Researcher: The target is a transcription-repair-coupling factor C-terminal domain-containing protein from Gammaproteobacteria: MPDVHTRLIMYKRIANAPSLQALDDIQVEMIDRFGLLPEQAEALIKTTELKLKATPLKIRKINFGAQGGYILFDEQGTIEPLKIVNLIQMQPSHYKLDGQNKLQLLLELPSFSERCQALETLLAQLSR

The starting design is a 63-residue minibinder: DEDEEEEEEILILLAALGDPDLDHEEYKAIAKRLFAALGVEDEEEIENHVSLMVSLFGPNAVN

Modelled complex:
Amino acid sequence: MPDVHTRLIMYKRIANAPSLQALDDIQVEMIDRFGLLPEQAEALIKTTELKLKATPLKIRKINFGAQGGYILFDEQGTIEPLKIVNLIQMQPSHYKLDGQNKLQLLLELPSFSERCQALETLLAQLSR
Amino acid sequence: DEDEEEEEEILILLAALGDPDLDHEEYKAIAKRLFAALGVEDEEEIENHVSLMVSLFGPNAVN
């Protein structure tokens, strides 16, 4: 029978997952053992998923809310500047560069779903 | 011996994040304690997780 201790071990594994595959395996196991997950557990999973997608892009900080925000890149990162320039040129009403390493998101994102989707889309575009 | 208290803390912190009346600083403080309790040991890693969770799910996310 699933118990509180087992569930908490899996929350620790989620927060420390080393890869997207590991995170996916943990999520499948949790659903199989516990069924529907609480909203806060789903938030933990989504947070970790997006962190794992952002790490290879040398993103140092993500900070946004309902009125948009910014993404801060590591100055020593390996992200290709041309991809950022192309993104801004194709959608200048949505993105603006502030200095050398801050990408501003000029988007209204009032819901959690819209924020997650916007970030996933952006990370996918930068990963190509 | 202290494992049960740590586990209870994780449950309390997770439940607390669901409170719709939290302000931004309260949510951030709870999230910081949560990631530390979940075994994220490096301060920079804690701050990265917290910043992202606050950005995606924090109280200023819905108006």

Where does it sit?

Modeller: Binder helices 1 and 2 lie against target Leu8, Tyr11, Lys12, Ala15 and Leu44. Helix 3 covers target Thr47, Leu50, Lys51 and Phe112 and reaches a strand at Ile62 and Phe64. All structures and binding outcomes here are computed rather than measured.

Researcher: Binder Gly58, in the loop after helix 3, grazes target Phe112 and Arg115. Would you expect G58N to destabilise the complex?

Modeller: Yes, the complex is likely destabilised. The asparagine's backbone hydrogen-bonds to target Arg115, but binder Phe57 loses target Cys116, perhaps because the loop shifts. The starting design remains the parent sequence, our best so far.

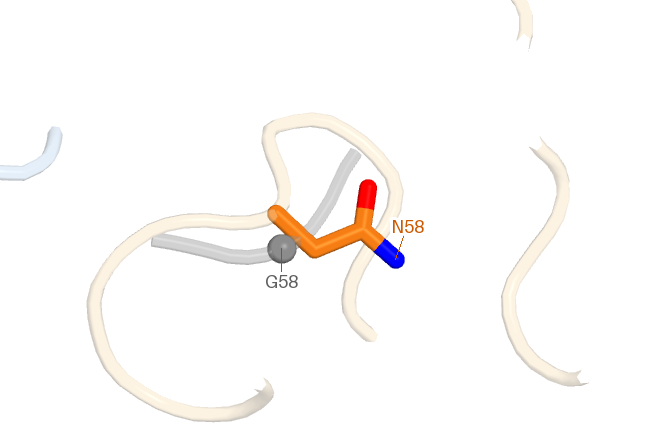
G58N, with the old residue gray and the new orange; target residues, otherwise blue, are too distant to draw. Only one of the repeated predictions is pictured each time, with dashes for its possible hydrogen bonds; the text counts only contacts that most of the models share.

Researcher: Binder Leu14 touches target Tyr11 and Gln40, binder Leu52 meets target Thr47, Leu50, Lys51 and Ile62, and binder Asn63 has no steady partner. Is L14F/L52V/N63Q worth pursuing?

Modeller: Yes, it is predicted to bind better and becomes the parent sequence. The phenylalanine adds target Leu44, the valine gives up Ile62, and the glutamine stays free. The ring may fill the hydrophobic surface more fully, though no single swap can take the credit.

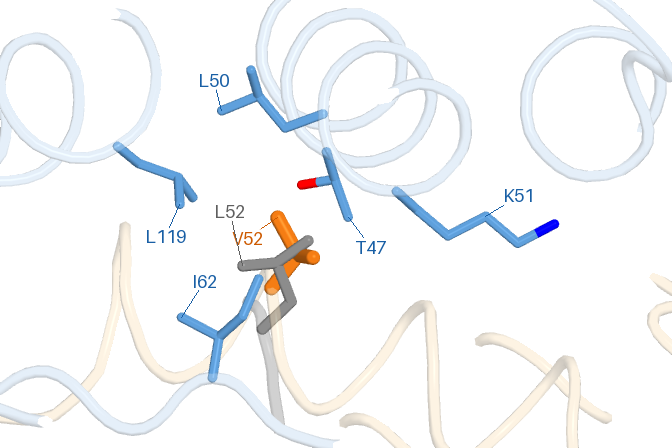
L52V among target Thr47, Leu50, Lys51, Ile62 and Leu119.

Researcher: Binder Phe57, in helix 3, rests against target Ala43 and Phe112. Would F57Y bind better or worse than the parent sequence?

Modeller: Neither; the prediction is about the same, and phenylalanine stays. Tyrosine keeps the same partners, so its hydroxyl seems to add nothing.

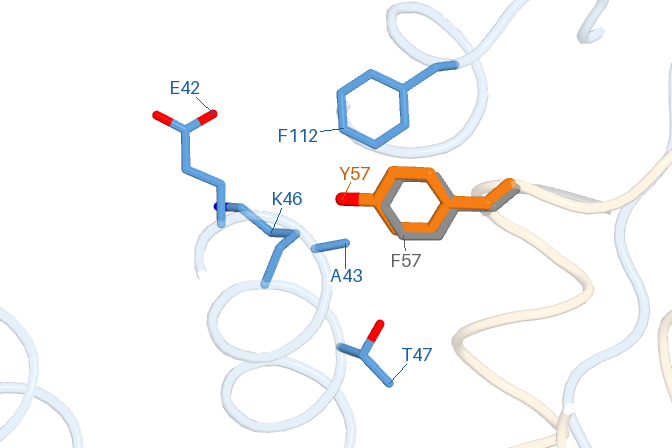
F57Y beside target Ala43, Lys46 and Phe112.

Researcher: Binder Glu6 forms a salt bridge with target Lys12, binder Ser51 hydrogen-bonds to the target's Ile62 backbone, and binder Leu56 contacts target Leu50, Phe112, Arg115 and Cys116. Would E6S/S51F/L56I destabilise the complex?

Modeller: Yes, it likely would. The salt bridge goes, the isoleucine misses target Arg115, and the phenylalanine lies along target Ile59 to Ile62 without serine's hydrogen bond. The added bulk may not repay the lost polar contacts.

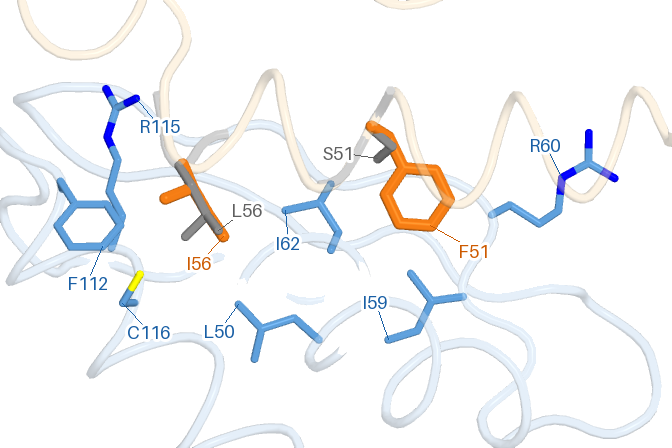
L56I and S51F with target Leu50, Ile62, Phe112 and Arg115.

Researcher: Binder Glu7, in helix 1, hydrogen-bonds to target His5 and touches Leu8. Is E7L worth pursuing?

Modeller: Yes, modelled binding improves, and the swap is carried forward. Leucine nestles among target Val4, Arg7, Leu8 and Tyr11, while binder Asp3 takes over the bond to target His5. This largely nonpolar patch probably suits a hydrocarbon better than a carboxylate.

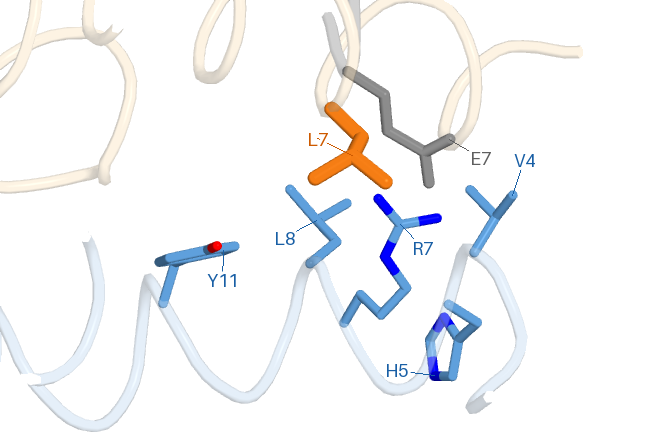
E7L with target Val4, His5, Arg7, Leu8 and Tyr11.

Researcher: Binder Asn48 and Met53 touch target Lys51 and Thr47 respectively, and binder Val62 brushes target Asn63. Would N48A/M53I/V62G bind better or worse?

Modeller: Worse than the parent sequence, by prediction. Alanine and isoleucine keep those partners, and glycine makes backbone hydrogen bonds with target Asn63 and Phe64. However, binder Gly58 loses its bond to target Arg115, and binder Asn60 leaves target Ala66, so the loop may rearrange at a cost.

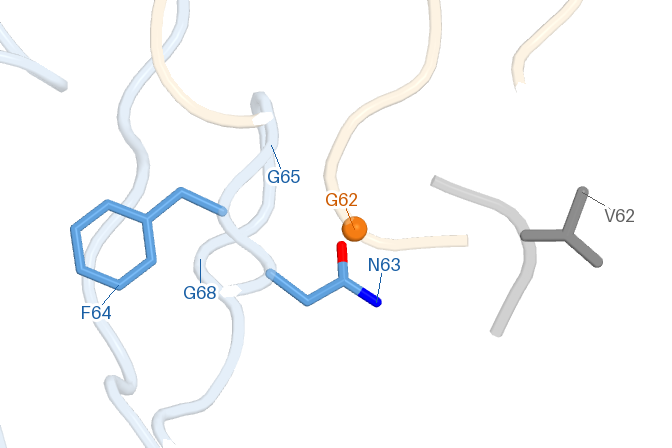
V62G near target Asn63, Phe64 and Gly65, with the old binder laid onto the new pose.

Researcher: Binder Ser51, in helix 3, bonds to the backbone of target Ile62. Would you expect S51A to destabilise the complex?

Modeller: No, stability likely stays about the same, and serine is retained. Alanine only skims target Ile62, and binder Ser55 loses its bonds to that strand. A new backbone bond between binder Ala61 and target Phe64 may compensate.

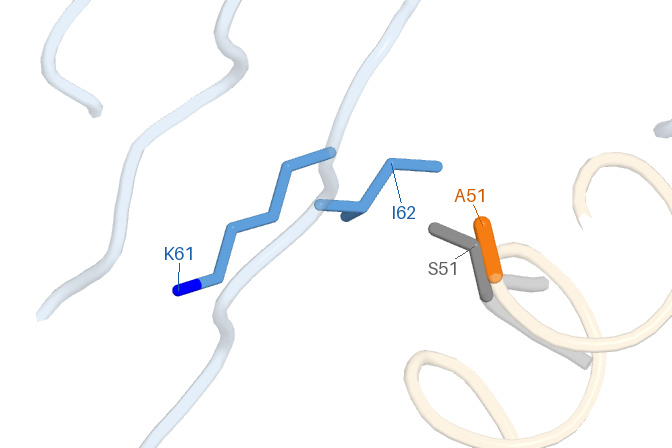
S51A beside target Lys61 and Ile62.

Researcher: Binder Asp3 bonds to target His5 and touches Leu8, binder Leu7 fills the patch by target Val4 and Tyr11, and binder Gly39 grazes target Asn16 from a loop. Is D3V/L7Q/G39R worth pursuing?

Modeller: No, this candidate is expected to bind worse. Valine has no steady partner, and arginine only brushes target Lys12 and Asn16. Glutamine bonds to target His5 and keeps Leu8 but abandons the rest of the patch, consistent with a nonpolar preference there.

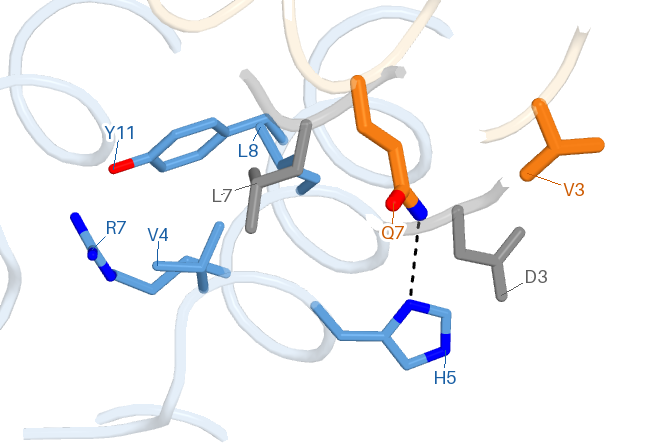
L7Q and D3V with target Val4, His5, Leu8 and Tyr11.

Researcher: Binder Val62, in the final loop, has just that faint contact with target Asn63. Would V62G alone bind better or worse?

Modeller: Worse, the prediction says. Glycine finds no lasting contact, and binder Gly58 and Asn60 lose their hydrogen bonds to the target. Its flexibility may loosen the loop.

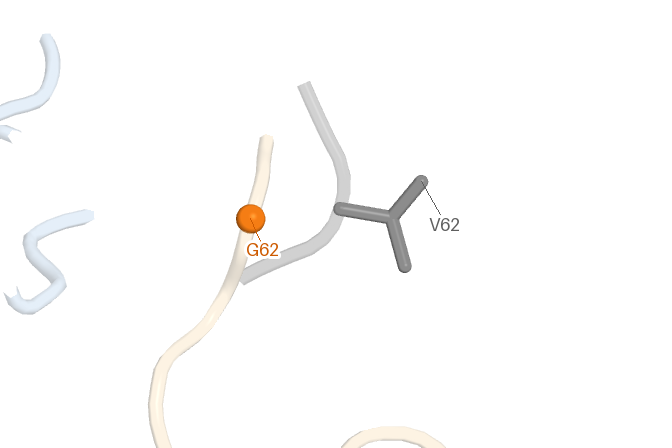
V62G, with no target residue near enough to draw.

Researcher: In the current parent sequence, the backbone of binder Gly58 bonds to target Arg115. Would G58N destabilise this complex?

Modeller: No, the complex is likely stabilised, and the swap is kept. Asparagine only skirts target Phe64, Gly65 and Arg115, and binder Asn60 loses its bonds. But binder His24 now hydrogen-bonds to target Asn63 and the Phe64 backbone, and the backbone of binder Leu56 bonds to target Arg115. Since the same swap hurts the starting design, the benefit seems indirect and dependent on context.

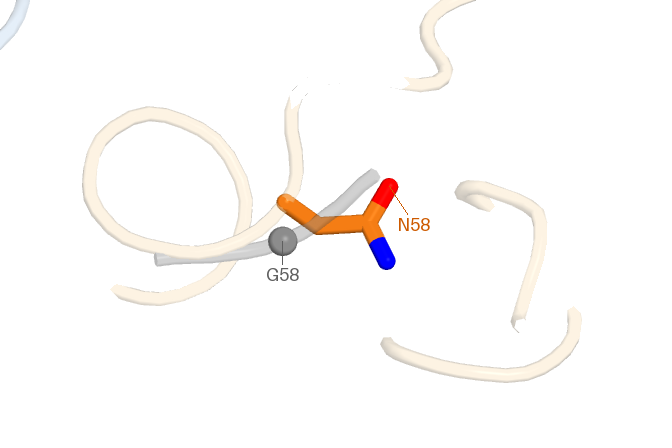
G58N, with no target residue within drawing range.

Researcher: Binder Met53, in helix 3, leans on target Thr47. Is M53I worth pursuing by itself?

Modeller: No, computed binding is worse. Isoleucine still meets target Thr47, but binder His24 loses its bonds to the strand. A stiffer, branched side chain may seat the helix differently.

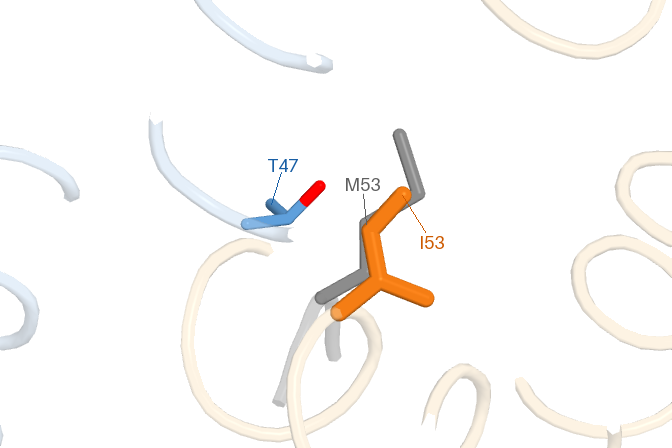
M53I beside target Thr47.

Researcher: Binder Phe57 still contacts target Ala43 and Phe112. Would F57Y bind better or worse in this parent sequence?

Modeller: Far worse, as modelled. The ring keeps its partners, while binder His24 loses its hydrogen bonds. Perhaps this pose accommodates a hydroxyl less easily than the earlier one, but local contacts don't explain so large a drop.

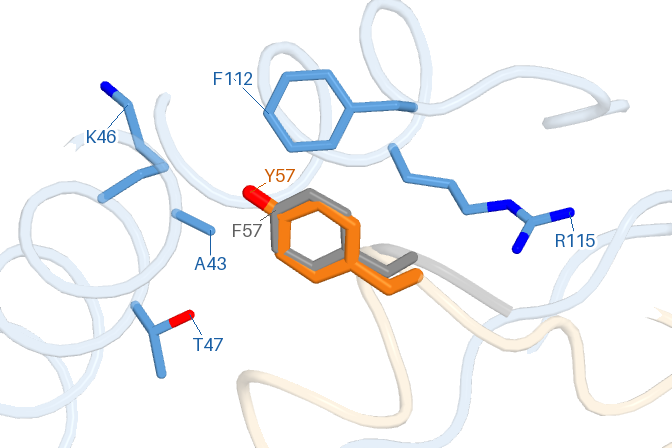
F57Y with target Ala43, Lys46, Phe112 and Arg115.

Researcher: Binder Asp3 meets target His5 and Leu8, binder His24 bonds to target Asn63 and Phe64, and binder Met53 touches target Thr47. Would D3E/H24Y/M53I destabilise the complex?

Modeller: Yes, it is likely destabilised. Glutamate and isoleucine preserve their partners, whereas tyrosine trades the hydrogen bonds for contact with target Lys61. That trade may matter, though M53I is also unfavorable alone.

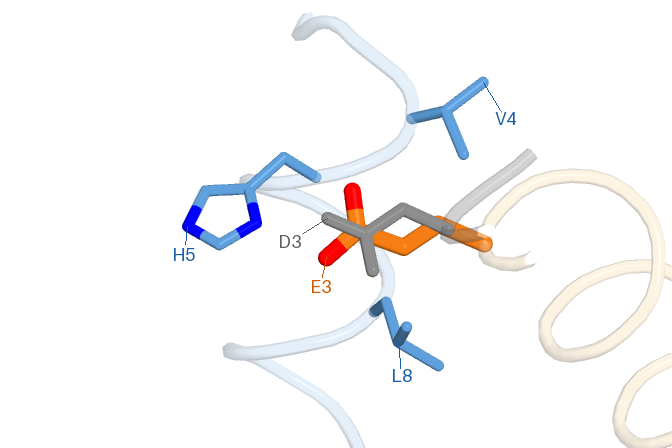
D3E near target Val4, His5 and Leu8.

Researcher: Binder Glu6 touches target Leu8 and pairs with Lys12, binder Leu11 meets target Tyr11, and binder Phe35 sits against target Ala15 and Leu44. Is E6A/L11S/F35K worth pursuing?

Modeller: No, it is predicted to bind far worse. Alanine keeps target Leu8 without the salt bridge, serine hardly reaches Gln40, and lysine has no steady partner. Losing charge pairing and hydrophobic cover together is a plausible cause.

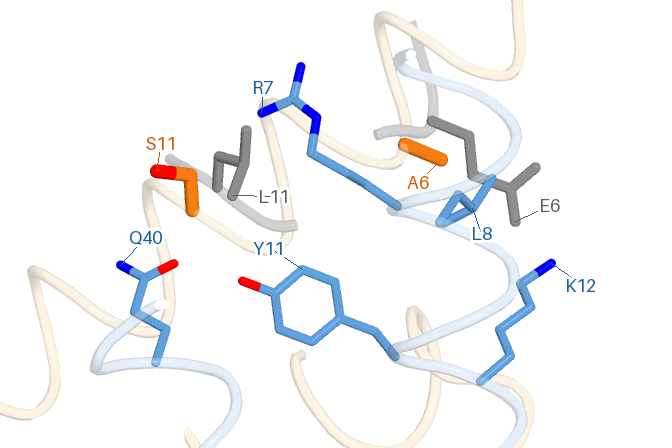
E6A and L11S with target Leu8, Tyr11, Lys12 and Gln40.

Researcher: Binder Leu7 covers target Val4, Arg7, Leu8 and Tyr11; binder Phe14 meets target Tyr11, Gln40 and Leu44; and binder Leu38 contacts target Tyr11, Lys12, Ala15 and Leu44. Would L7R/F14I/L38V bind better or worse?

Modeller: Far worse in the prediction, with a placement too uncertain for reading contacts. Adding positive charge near target Arg7 while shrinking side chains around Tyr11 may undo this hydrophobic cluster.

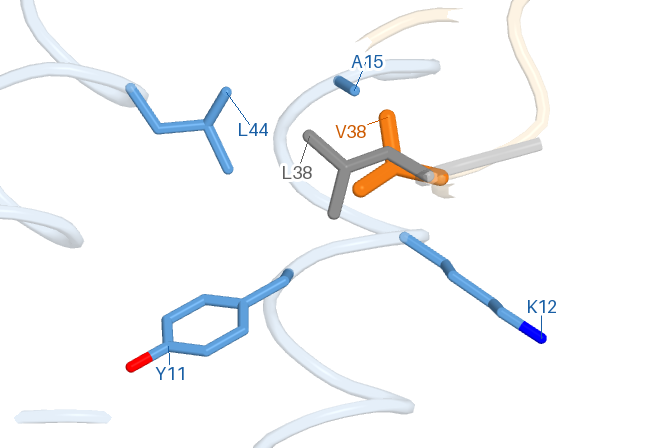
L38V with target Tyr11, Lys12, Ala15 and Leu44.

Researcher: Binder Ile12, in helix 1, has no persistent target contact. Would you expect I12A to destabilise the complex?

Modeller: No, stability is likely about the same, and the parent sequence stands. Alanine makes no steady contact either, so the position probably lies outside the interface.

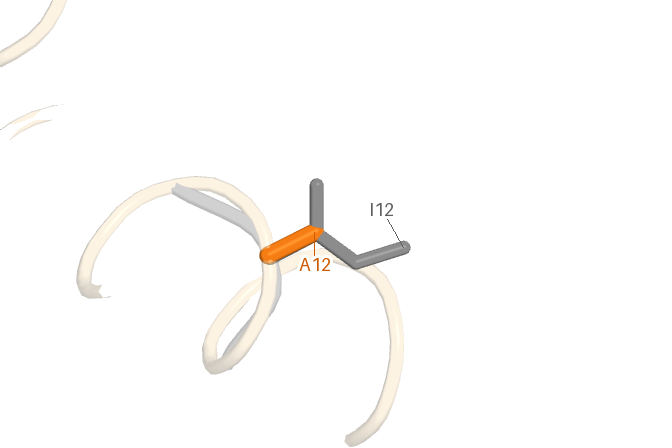
I12A, with no target residue close enough to show.

Researcher: Binder His24, in helix 2, bonds to target Asn63 and the Phe64 backbone. Is H24Y alone worth pursuing?

Modeller: No, expected binding is worse. Tyrosine only brushes target Lys61 and Asn63, probably because its longer side chain cannot reproduce the hydrogen-bond geometry of histidine's ring nitrogens.

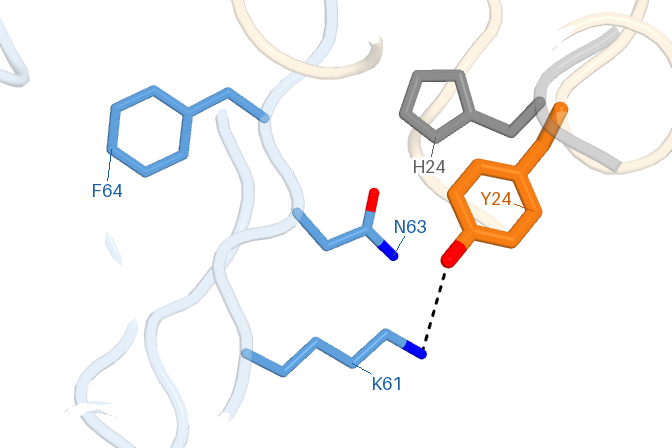
H24Y beside target Lys61, Asn63 and Phe64.

Researcher: Binder Val52, in helix 3, lies among target Thr47, Leu50 and Lys51. Would V52N bind better or worse?

Modeller: Far worse, as computed. Asparagine keeps target Thr47 and Leu50 but loses Lys51, and the bonds from binder His24 disappear. An amide here probably sheds water without gaining hydrogen bonds in return.

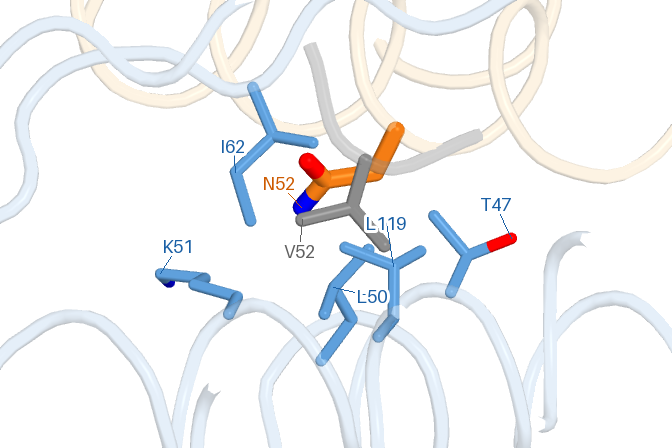
V52N among target Thr47, Leu50, Lys51 and Ile62.

Researcher: Binder Leu38, in helix 2, contacts target Tyr11, Lys12, Ala15 and Leu44, and its backbone bonds to Asn16. Would L38K destabilise the complex?

Modeller: Yes, likely severely, and no reliable placement emerges. Lysine would presumably bury a charge in a hydrophobic spot beside the positive target Lys12.

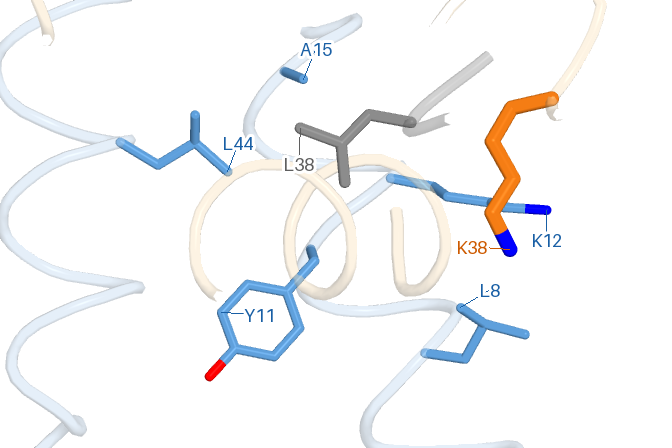
L38K, laid onto the earlier design's pose, with target Tyr11, Lys12, Ala15 and Leu44.

Researcher: Which candidate is best overall?

Modeller: The one carrying E7L/L14F/L52V/G58N/N63Q, which has a confidently modelled interface and is predicted to bind far better than the start: DEDEEELEEILILFAALGDPDLDHEEYKAIAKRLFAALGVEDEEEIENHVSVMVSLFNPNAVQ

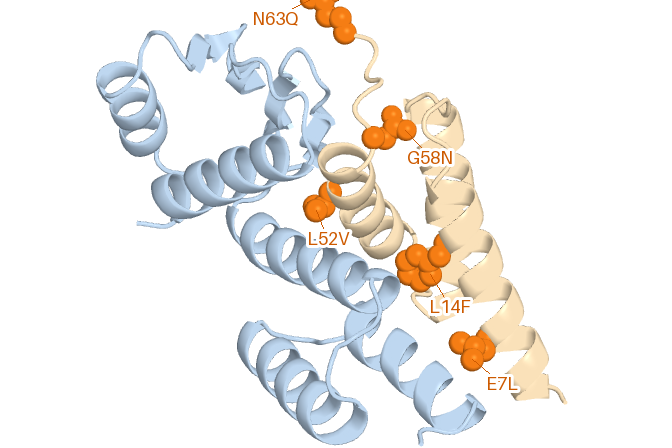
The whole final complex, with the target pale blue, the binder pale orange and side chains that differ from the start as orange spheres.

Researcher: What does this target want from a binder?

Modeller: The predictions favor hydrophobic cover around target Leu8, Tyr11, Ala15 and Leu44. Single swaps support leucine at binder positions 7 and 38, while the case for phenylalanine at 14 and 35 rests on contacts and combined swaps. Along helix 3, they favor binder Val52, Met53, Leu56 and Phe57 against target Thr47, Leu50 and Phe112.

At the edges, the favored design uses polar partners: binder His24 for the target strand, binder Asp3 for target His5, and binder Glu6 and Glu45 for target Lys12 and Lys51. Of these, only the histidine is supported by a single swap.

The predictions argue against lysine at binder position 38, asparagine at 52, isoleucine at 53, tyrosine at 24 or 57, and glycine at 62. Asparagine at 58 is favored only with the other retained swaps in place, so a loop swap needs judging in the sequence that will carry it.